Scientist: The target is General stress protein 17M-like domain-containing protein, from Chloroflexota.

Target sequence: MAINAQQTVVGVFNDRALADAAVEELQNAGFSSDQIYYSGPGENPHTDFWQGIKRFFTHDRATAHDELTKDLKDFGLSDDEIRRYDEQYHLGRTIVAVKAPARREGALAILLANGAHN

Starting nanobody: QVQLVESGGGMVQPGGSLRLSCAASGFTVSSYNMSWVRRAPGKGPEWVSTILADEGRIYYADSVKGRFTISRDNAKNTLYLQMNSLKPEDTALYYCARLGRIGSESDYRTHWGQGTQVTVSS

This is the structural model for those sequences.
Amino acid sequence: MAINAQQTVVGVFNDRALADAAVEELQNAGFSSDQIYYSGPGENPHTDFWQGIKRFFTHDRATAHDELTKDLKDFGLSDDEIRRYDEQYHLGRTIVAVKAPARREGALAILLANGAHN
Amino acid sequence: QVQLVESGGGMVQPGGSLRLSCAASGFTVSSYNMSWVRRAPGKGPEWVSTILADEGRIYYADSVKGRFTISRDNAKNTLYLQMNSLKPEDTALYYCARLGRIGSESDYRTHWGQGTQVTVSS
């Protein structure tokens, strides 16, 4: 059996409050900050709980997100997927991505319970 | 010790109504974010609705807005989902979930019930 390269789970949230709750639950469930990527309107919360969580989309498409989207490509997202999530971000949605090589189903369950789609 | 028991499912014709209940024990319903999630035959799970603990803010999936109402009864320690104008595509196993929160080891995990079946058919 081959383990595929789909090690990243992504949730799209219409409501930032639900995405924030999902991130907190992920960390409580033992996903570390370096496994979690978050792009939503406004800045990430300034608490210790959120330190180390990377933002991978910005309003400025020309600069910083190429480095961070390369990180997500290395963990299995296609160029087409990244483009679709970037579009969702610019429509005002909040995107949470989790690198979960051993715990994909657990990460997905947390995102879905907190209101993620896709 | 945390338990969630869903009930109120059944068979109903299109346009009908059902009220789902989720009886909770081992925690206070109003102290946690609570959700309904459904799973249709042959499909993956789909989020339906969430009610937040703090101000009781309520969120719905677009597919159910205007038809479904989430609520809670603190005296009975029970979460509800009122489902009106039901459609065949609402046919699914409906789960209640208590979401995790910061504060204790037992509080940070999502807990799921066993689900209650809703079938909408002519």
């Amino acid at each position: 059996m081959a383990i595929n390269a789909q090690q990243t789970v992504v949730g799209v949230f219409n409501d930032r409050a639900l995405a924030d709750a999902a991130v907190e639950e992920l960390q409580n469930a033992g996903f570390s900050s370096d496994q979690i990527y978050y792009s939503g309107p406004g800045e990430n919360p300034h608490t210790d709980f959120w330190q180390g969580i990377k933002r991978f989309f910005t309003h400025d498409r020309a600069t910083a997100h190429d480095e961070l989207t390369k990180d997500l490509k290395d963990f299995g997202l296609s160029d087409d997927e990244i483009r679709r999530y970037d579009e969702q971000y610019h429509l005002g949605r909040t995107i949470v991505a989790v690198k979960a090589p051993a715990r994909r189903e657990g990460a997905l369950a947390i995102l879905l319970a907190n209101g993620a789609h896709n | 010790q945390v338990q969630l028991v869903e009930s109120g499912g059944g068979m109903v014709q299109p346009g009908g109504s059902l009220r789902l209940s989720c009886a909770a024990s081992g925690f206070t319903v109003s102290s946690y974010n609570m959700s309904w999630v459904r799973r249709a035959p042959g499909k993956g799970p789909e989020w339906v609705s969430t009610i937040l603990a703090d101000e009781g803010r309520i969120y719905y999936a677009d597919s159910v807005k205007g038809r479904f109402t989430i609520s809670r009864d603190n005296a009975k320690n029970t979460l509800y989902l009122q489902m009106n104008s039901l459609k065949p595509e609402d046919t699914a196993l409906y789960y209640c979930a208590r979401l995790g929160r910061i504060g204790s080891e037992s509080d940070y995990r999502t807990h799921w019930g066993q689900g209650t079946q809703v079938t909408v058919s002519s």

Colleague: All structures and mutation effects here come from computational predictions, not measurements.

Scientist: Numbering each chain sequentially, what does the nanobody's Gly100 to Asn, in CDR3, do?

Colleague: It is predicted to boost binding and is kept. Glycine only grazes the target's Glu25, whereas asparagine rests against it and adds a backbone hydrogen bond, which may steady the loop.

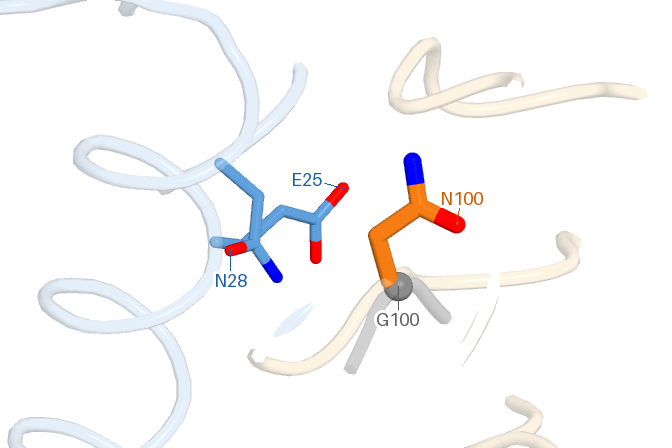
Gly100 to Asn near target Glu25 and Asn28, with the old residue gray, the new one orange and target residues blue. In every panel, a dashed line is a polar contact in that particular model; the text follows the consensus of the predictions, so the two can differ.

Scientist: And Asn33 to Met, in CDR1?

Colleague: Predicted binding diminishes sharply, so asparagine stays. It just brushes the target's Ala21. Methionine may not fit there, but the variant cannot be placed reliably.

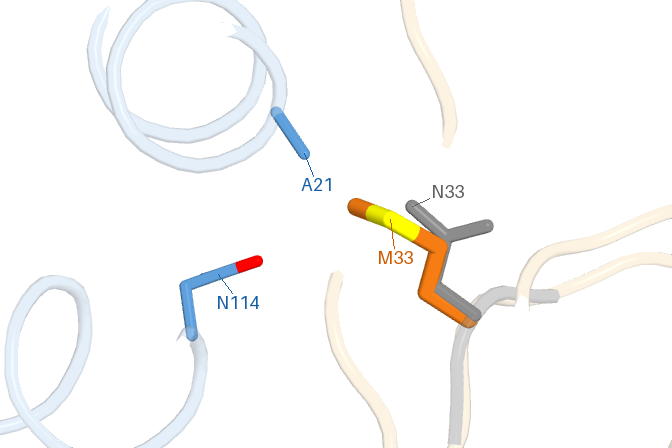
Asn33 to Met, overlaid on the earlier pose, near target Ala21 and Asn114.

Scientist: What about Asp54 to Val in CDR2, with Asn100 to Asp and Ile102 to Thr in CDR3?

Colleague: That step is predicted to diminish binding and is dropped. Asp54 has no stable partner, while Asn100 meets the target's Glu25 and Ile102 its Glu24. The new contacts are uncertain, and this step cannot separate the three effects.

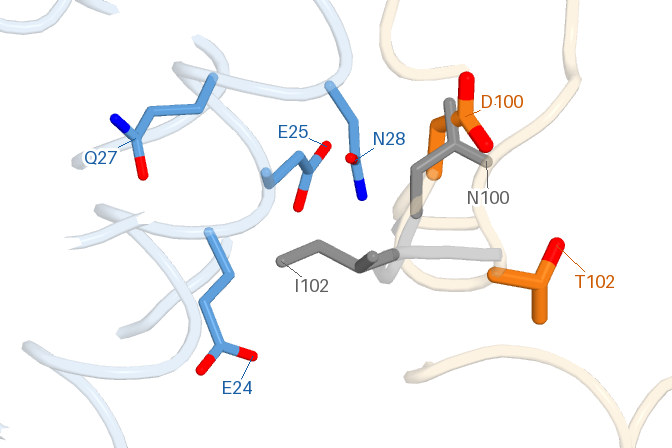
Asn100 to Asp and Ile102 to Thr near target Glu24, Glu25 and Asn28.

Scientist: And Asn100 to Asp alone?

Colleague: It greatly diminishes predicted binding, so Asn100 remains. No dependable pose emerges, but replacing a neutral amide with a negative charge beside the target's Glu25 plausibly causes repulsion.

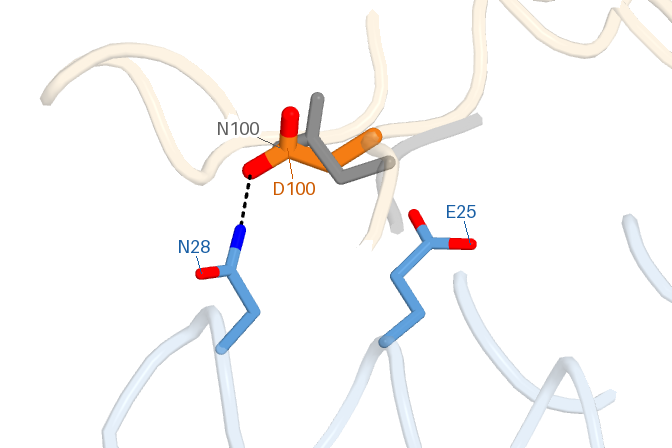
Asn100 to Asp near target Glu25 and Asn28.

Scientist: How about Ser35 to Asn in CDR1, plus Leu99 to Val and Tyr108 to Arg in CDR3?

Colleague: Binding is predicted to diminish steeply, and none is kept. Ser35 hydrogen-bonds to the backbone of target Ala113, Leu99 lies against target Ala113 and Asn114, and Tyr108 meets target Asn28. Any of these contacts could suffer, but the new arrangement is unclear.

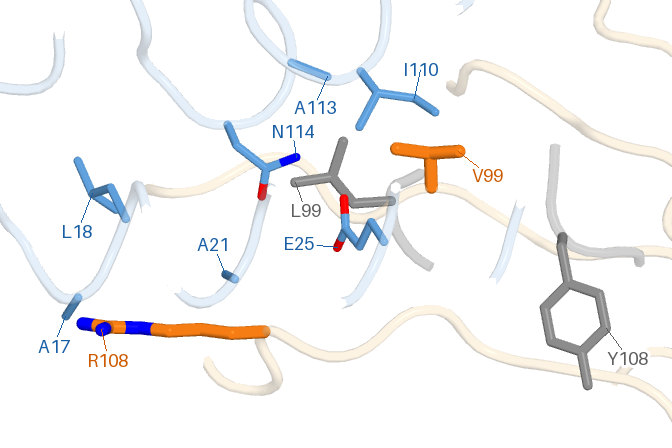
Leu99 to Val and Tyr108 to Arg, with target residues including Glu25, Ala113 and Asn114.

Scientist: What if CDR3 takes Asn100 to Gly, Arg101 to Lys and Ile102 to Pro?

Colleague: Predicted binding diminishes, so the best design so far stands. The outgoing residues make backbone hydrogen bonds to the target's Glu25 and Asn28 and touch its Glu24. Flexible glycine and rigid proline could reshape this stretch, though no reliable pose confirms it.

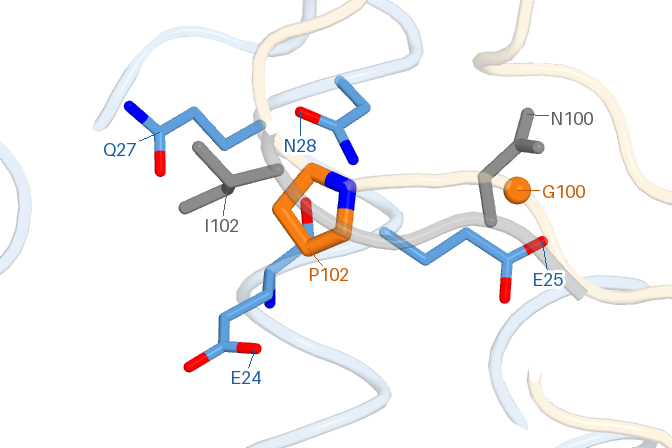
Ile102 to Pro and Asn100 to Gly, overlaid on the earlier pose, near target Glu24, Glu25 and Asn28.

Scientist: And Ala53 to Pro in CDR2, with Asn100 to Gly and Ile102 to Ser?

Colleague: Together they are predicted to diminish binding greatly and are discarded. Ala53 has no lasting target contact. The smaller CDR3 residues might give up packing against the target's Glu24 and Glu25, but their placement is uncertain.

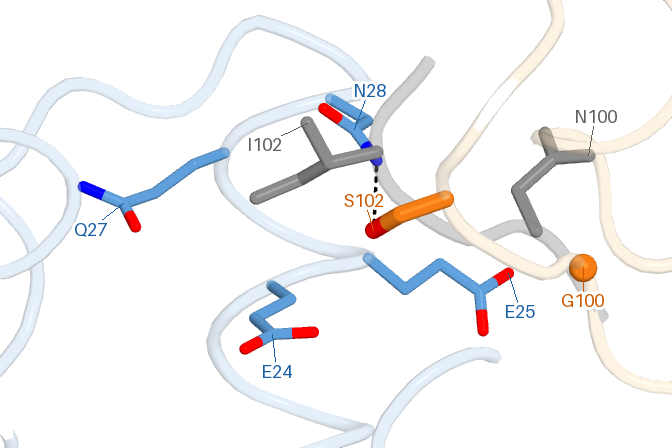
Ile102 to Ser and Asn100 to Gly near target Glu24, Glu25 and Asn28.

Scientist: What does Asn33 to Leu do?

Colleague: It sharply diminishes expected binding and is dropped. Asparagine's glancing contact with target Ala21 hardly explains that, and leucine yields no trustworthy pose. As with methionine, a hydrophobic side chain may suit this position poorly.

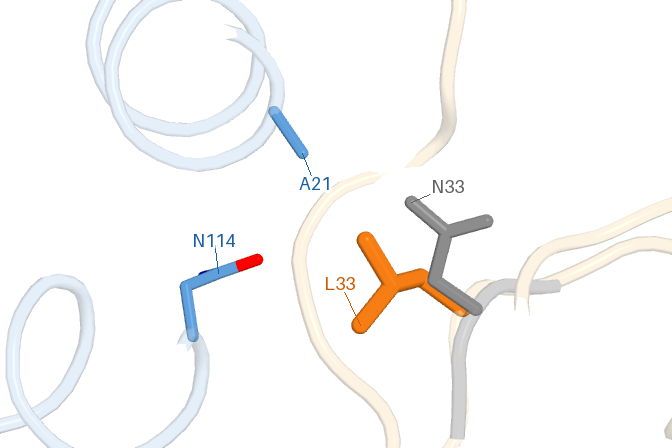
Asn33 to Leu, overlaid on the earlier pose, near target Ala21 and Asn114.

Scientist: And Asn100 to Lys?

Colleague: Predicted binding is about unchanged, so asparagine stays. Lysine retains the backbone hydrogen bond to target Glu25 but not the packing. The binder's Asp62 gains a hydrogen bond to target Asn14, while Arg101 and Ile102 lose their contacts with target Asn28 and Glu24. These changes may cancel out.

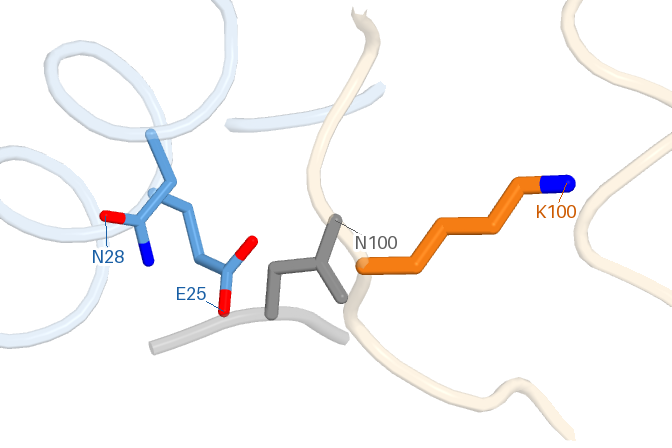
Asn100 to Lys near target Glu25 and Asn28.

Scientist: What about Tyr59 to Phe, in CDR2?

Colleague: This mutation is predicted to boost binding and carries forward. Both rings sit against the target's Asp15, Ala17 and Leu18, and the binder's framework Asp62 gains a hydrogen bond to target Asn14. Losing the hydroxyl may suit this partly nonpolar patch, though the unchanged ring contacts do not settle the cause.

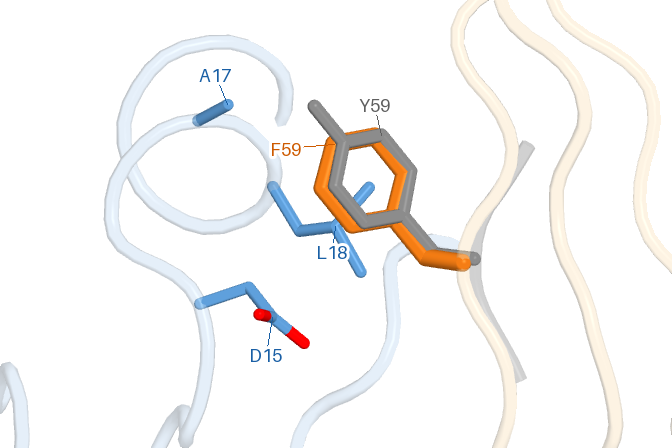
Tyr59 to Phe near target Asp15, Ala17 and Leu18.

Scientist: Then Ala53 to Thr, Phe59 to Tyr and Ile102 to Ser?

Colleague: Modelled binding diminishes, and all three are set aside. Position 53 still lacks a steady partner, position 59 loses target Ala17, and position 102 loses target Glu24. A new hydrogen bond from the binder's Thr50 to the backbone of target Ala113 apparently does not compensate.

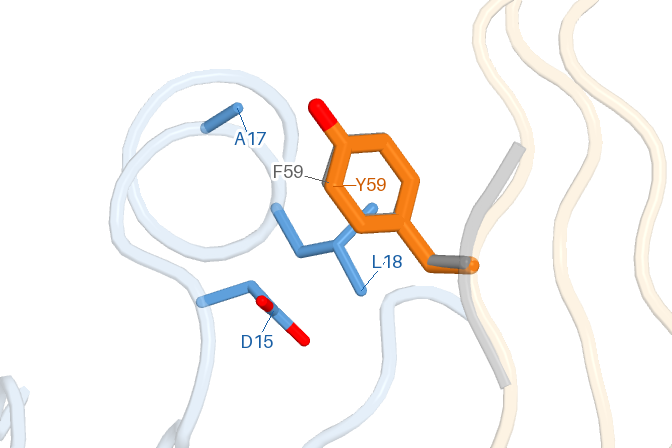
Phe59 to Tyr near target Asp15, Ala17 and Leu18.

Scientist: How do Asn33 to Val, Asn100 to Asp and Tyr108 to Val fare?

Colleague: They are predicted to diminish binding severely and are not kept. The old residues lie by the target's Ala21, Glu25 and Asn28, respectively, while the new ones cannot be placed with confidence. Asp100 is damaging alone, so it may account for much of this.

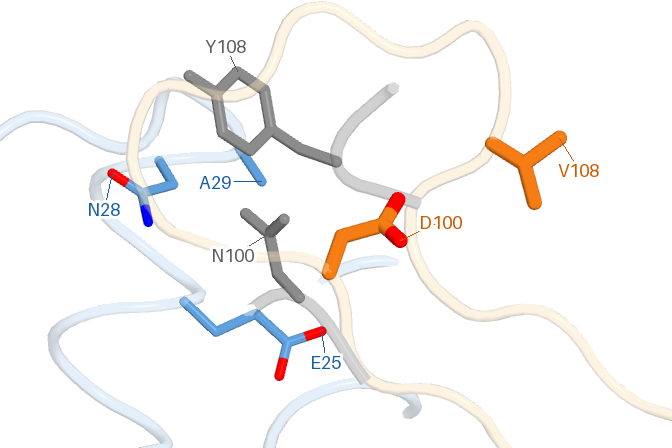
Tyr108 to Val and Asn100 to Asp, overlaid on the earlier pose, near target Glu25, Asn28 and Ala29.

Scientist: And Leu52 to Trp in CDR2, with Gly103 to Ser and Tyr108 to Trp in CDR3?

Colleague: This step boosts predicted binding and becomes the best design so far. Leu52 only skims target Leu18, whereas Trp52 covers Ala17, Leu18 and Ala21. Position 108 trades target Asn28 for Ala29, Arg103, Gly106 and Ile110, and the binder's Ser103 brushes Asn28 where glycine has no steady contact. Elsewhere, binder Val37 gains target Leu112, while binder Thr50 and Ile102 lose target Leu18 and Glu24. Broad rings plausibly suit helical surfaces rich in small residues, but no single mutation can take the credit.

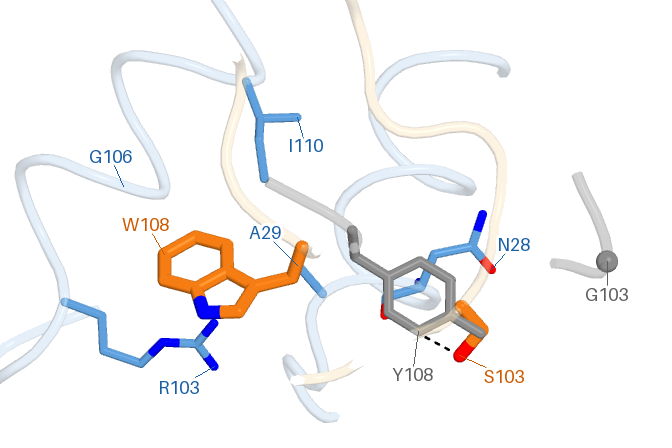
Tyr108 to Trp and Gly103 to Ser near target Asn28, Ala29, Arg103, Gly106 and Ile110.

Scientist: What does Ser31 to Asp do in CDR1?

Colleague: Expected binding stays about level, and serine is retained. Neither residue steadily touches the target, and a new contact between binder Leu99 and target Glu25 brings no clear benefit.

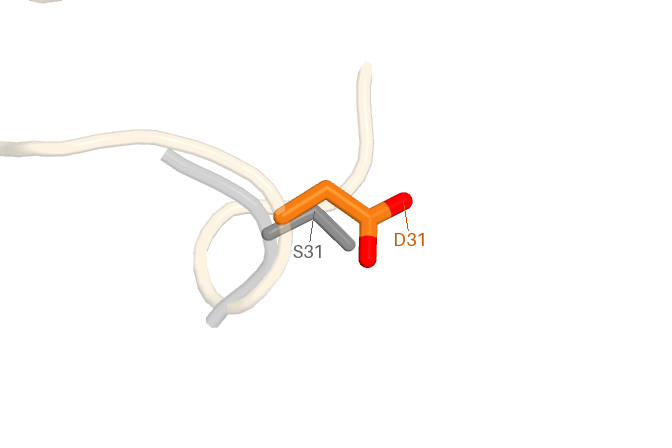
Ser31 to Asp, with no target residue close enough to draw.

Scientist: And Trp52 to Arg?

Colleague: Predicted binding diminishes greatly, so tryptophan stays. The pose becomes uncertain, but a flexible, charged side chain is probably a poor substitute for a ring on the target's nonpolar Ala17, Leu18 and Ala21.

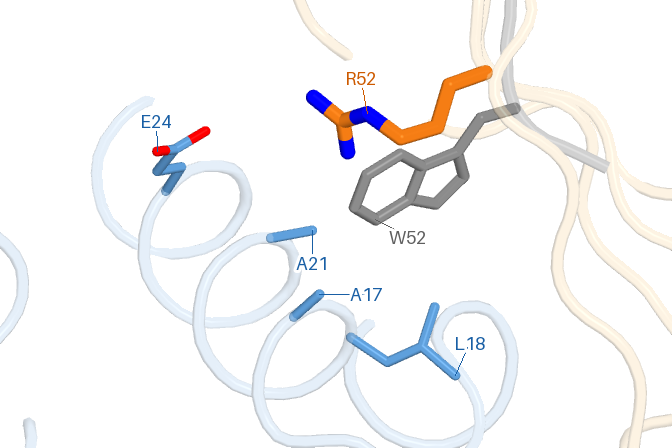
Trp52 to Arg near target Ala17, Leu18, Ala21 and Glu24.

Scientist: How about Ser35 to Arg?

Colleague: It is predicted to diminish binding sharply and is dropped. Serine's short side chain reaches the backbone of target Ala113, suggesting little room for arginine, although the variant has no reliable pose.

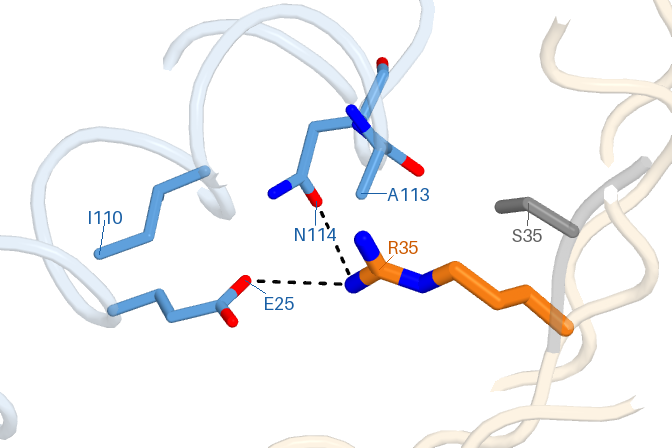
Ser35 to Arg near target Glu25, Ile110, Ala113 and Asn114.

Scientist: And Asn100 to Val?

Colleague: Computed binding diminishes steeply, so asparagine remains. The backbone hydrogen bond to target Glu25 disappears, leaving only a faint contact. Valine branches close to the backbone and may disfavor the loop shape that bond needs.

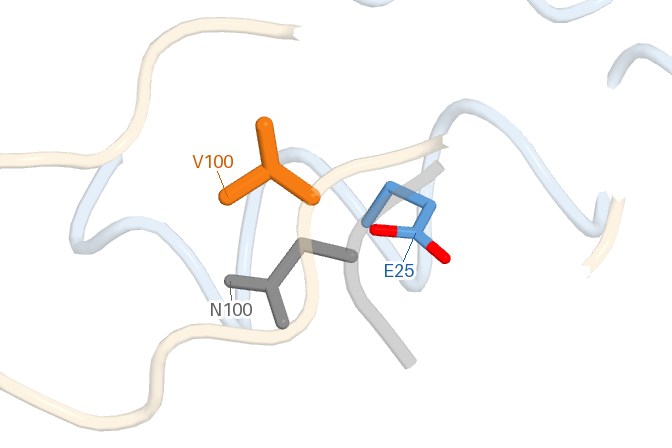
Asn100 to Val near target Glu25.

Scientist: Which design is best overall?

Colleague: The one combining Leu52 to Trp, Tyr59 to Phe, Gly100 to Asn, Gly103 to Ser and Tyr108 to Trp. Together these are predicted to boost binding greatly over the start, with a confidently modelled interface.

Final sequence: QVQLVESGGGMVQPGGSLRLSCAASGFTVSSYNMSWVRRAPGKGPEWVSTIWADEGRIFYADSVKGRFTISRDNAKNTLYLQMNSLKPEDTALYYCARLNRISSESDWRTHWGQGTQVTVSS

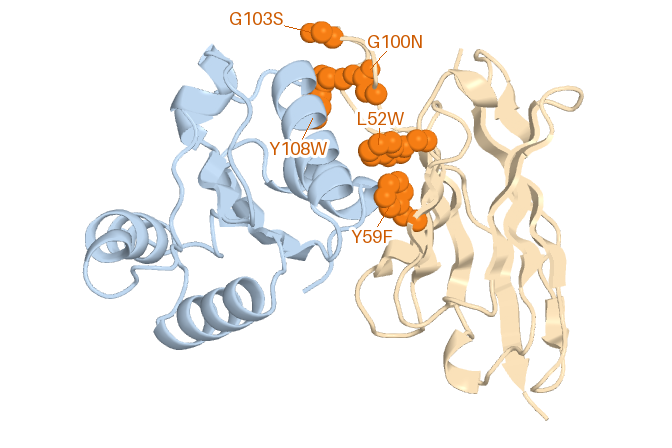
The final complex, with the target pale blue, the binder pale orange and side chains that differ from the start as orange spheres.

Scientist: So what does this target want from a binder?

Colleague: The predictions favor aromatic cover on its helices: binder Trp52 and Phe59 around target Ala17 and Leu18, and Trp108 across target Ala29 and Ile110. The binder's Leu99 and framework Val37, Pro45, Trp47 and Trp112 cover the target stretch from Leu112 to Gly115, though none is tested alone.

They also favor keeping the hydrogen bonds from small Ser35 to the backbone of target Ala113, from Asp62 to target Asn14, and from the backbones of Asn100 and Arg101 to target Glu25 and Asn28. Position 100 suits asparagine, with lysine about equal. The mutations to avoid, on these predictions, are aspartate or valine at 100, methionine or leucine at 33, and arginine at 35 or 52.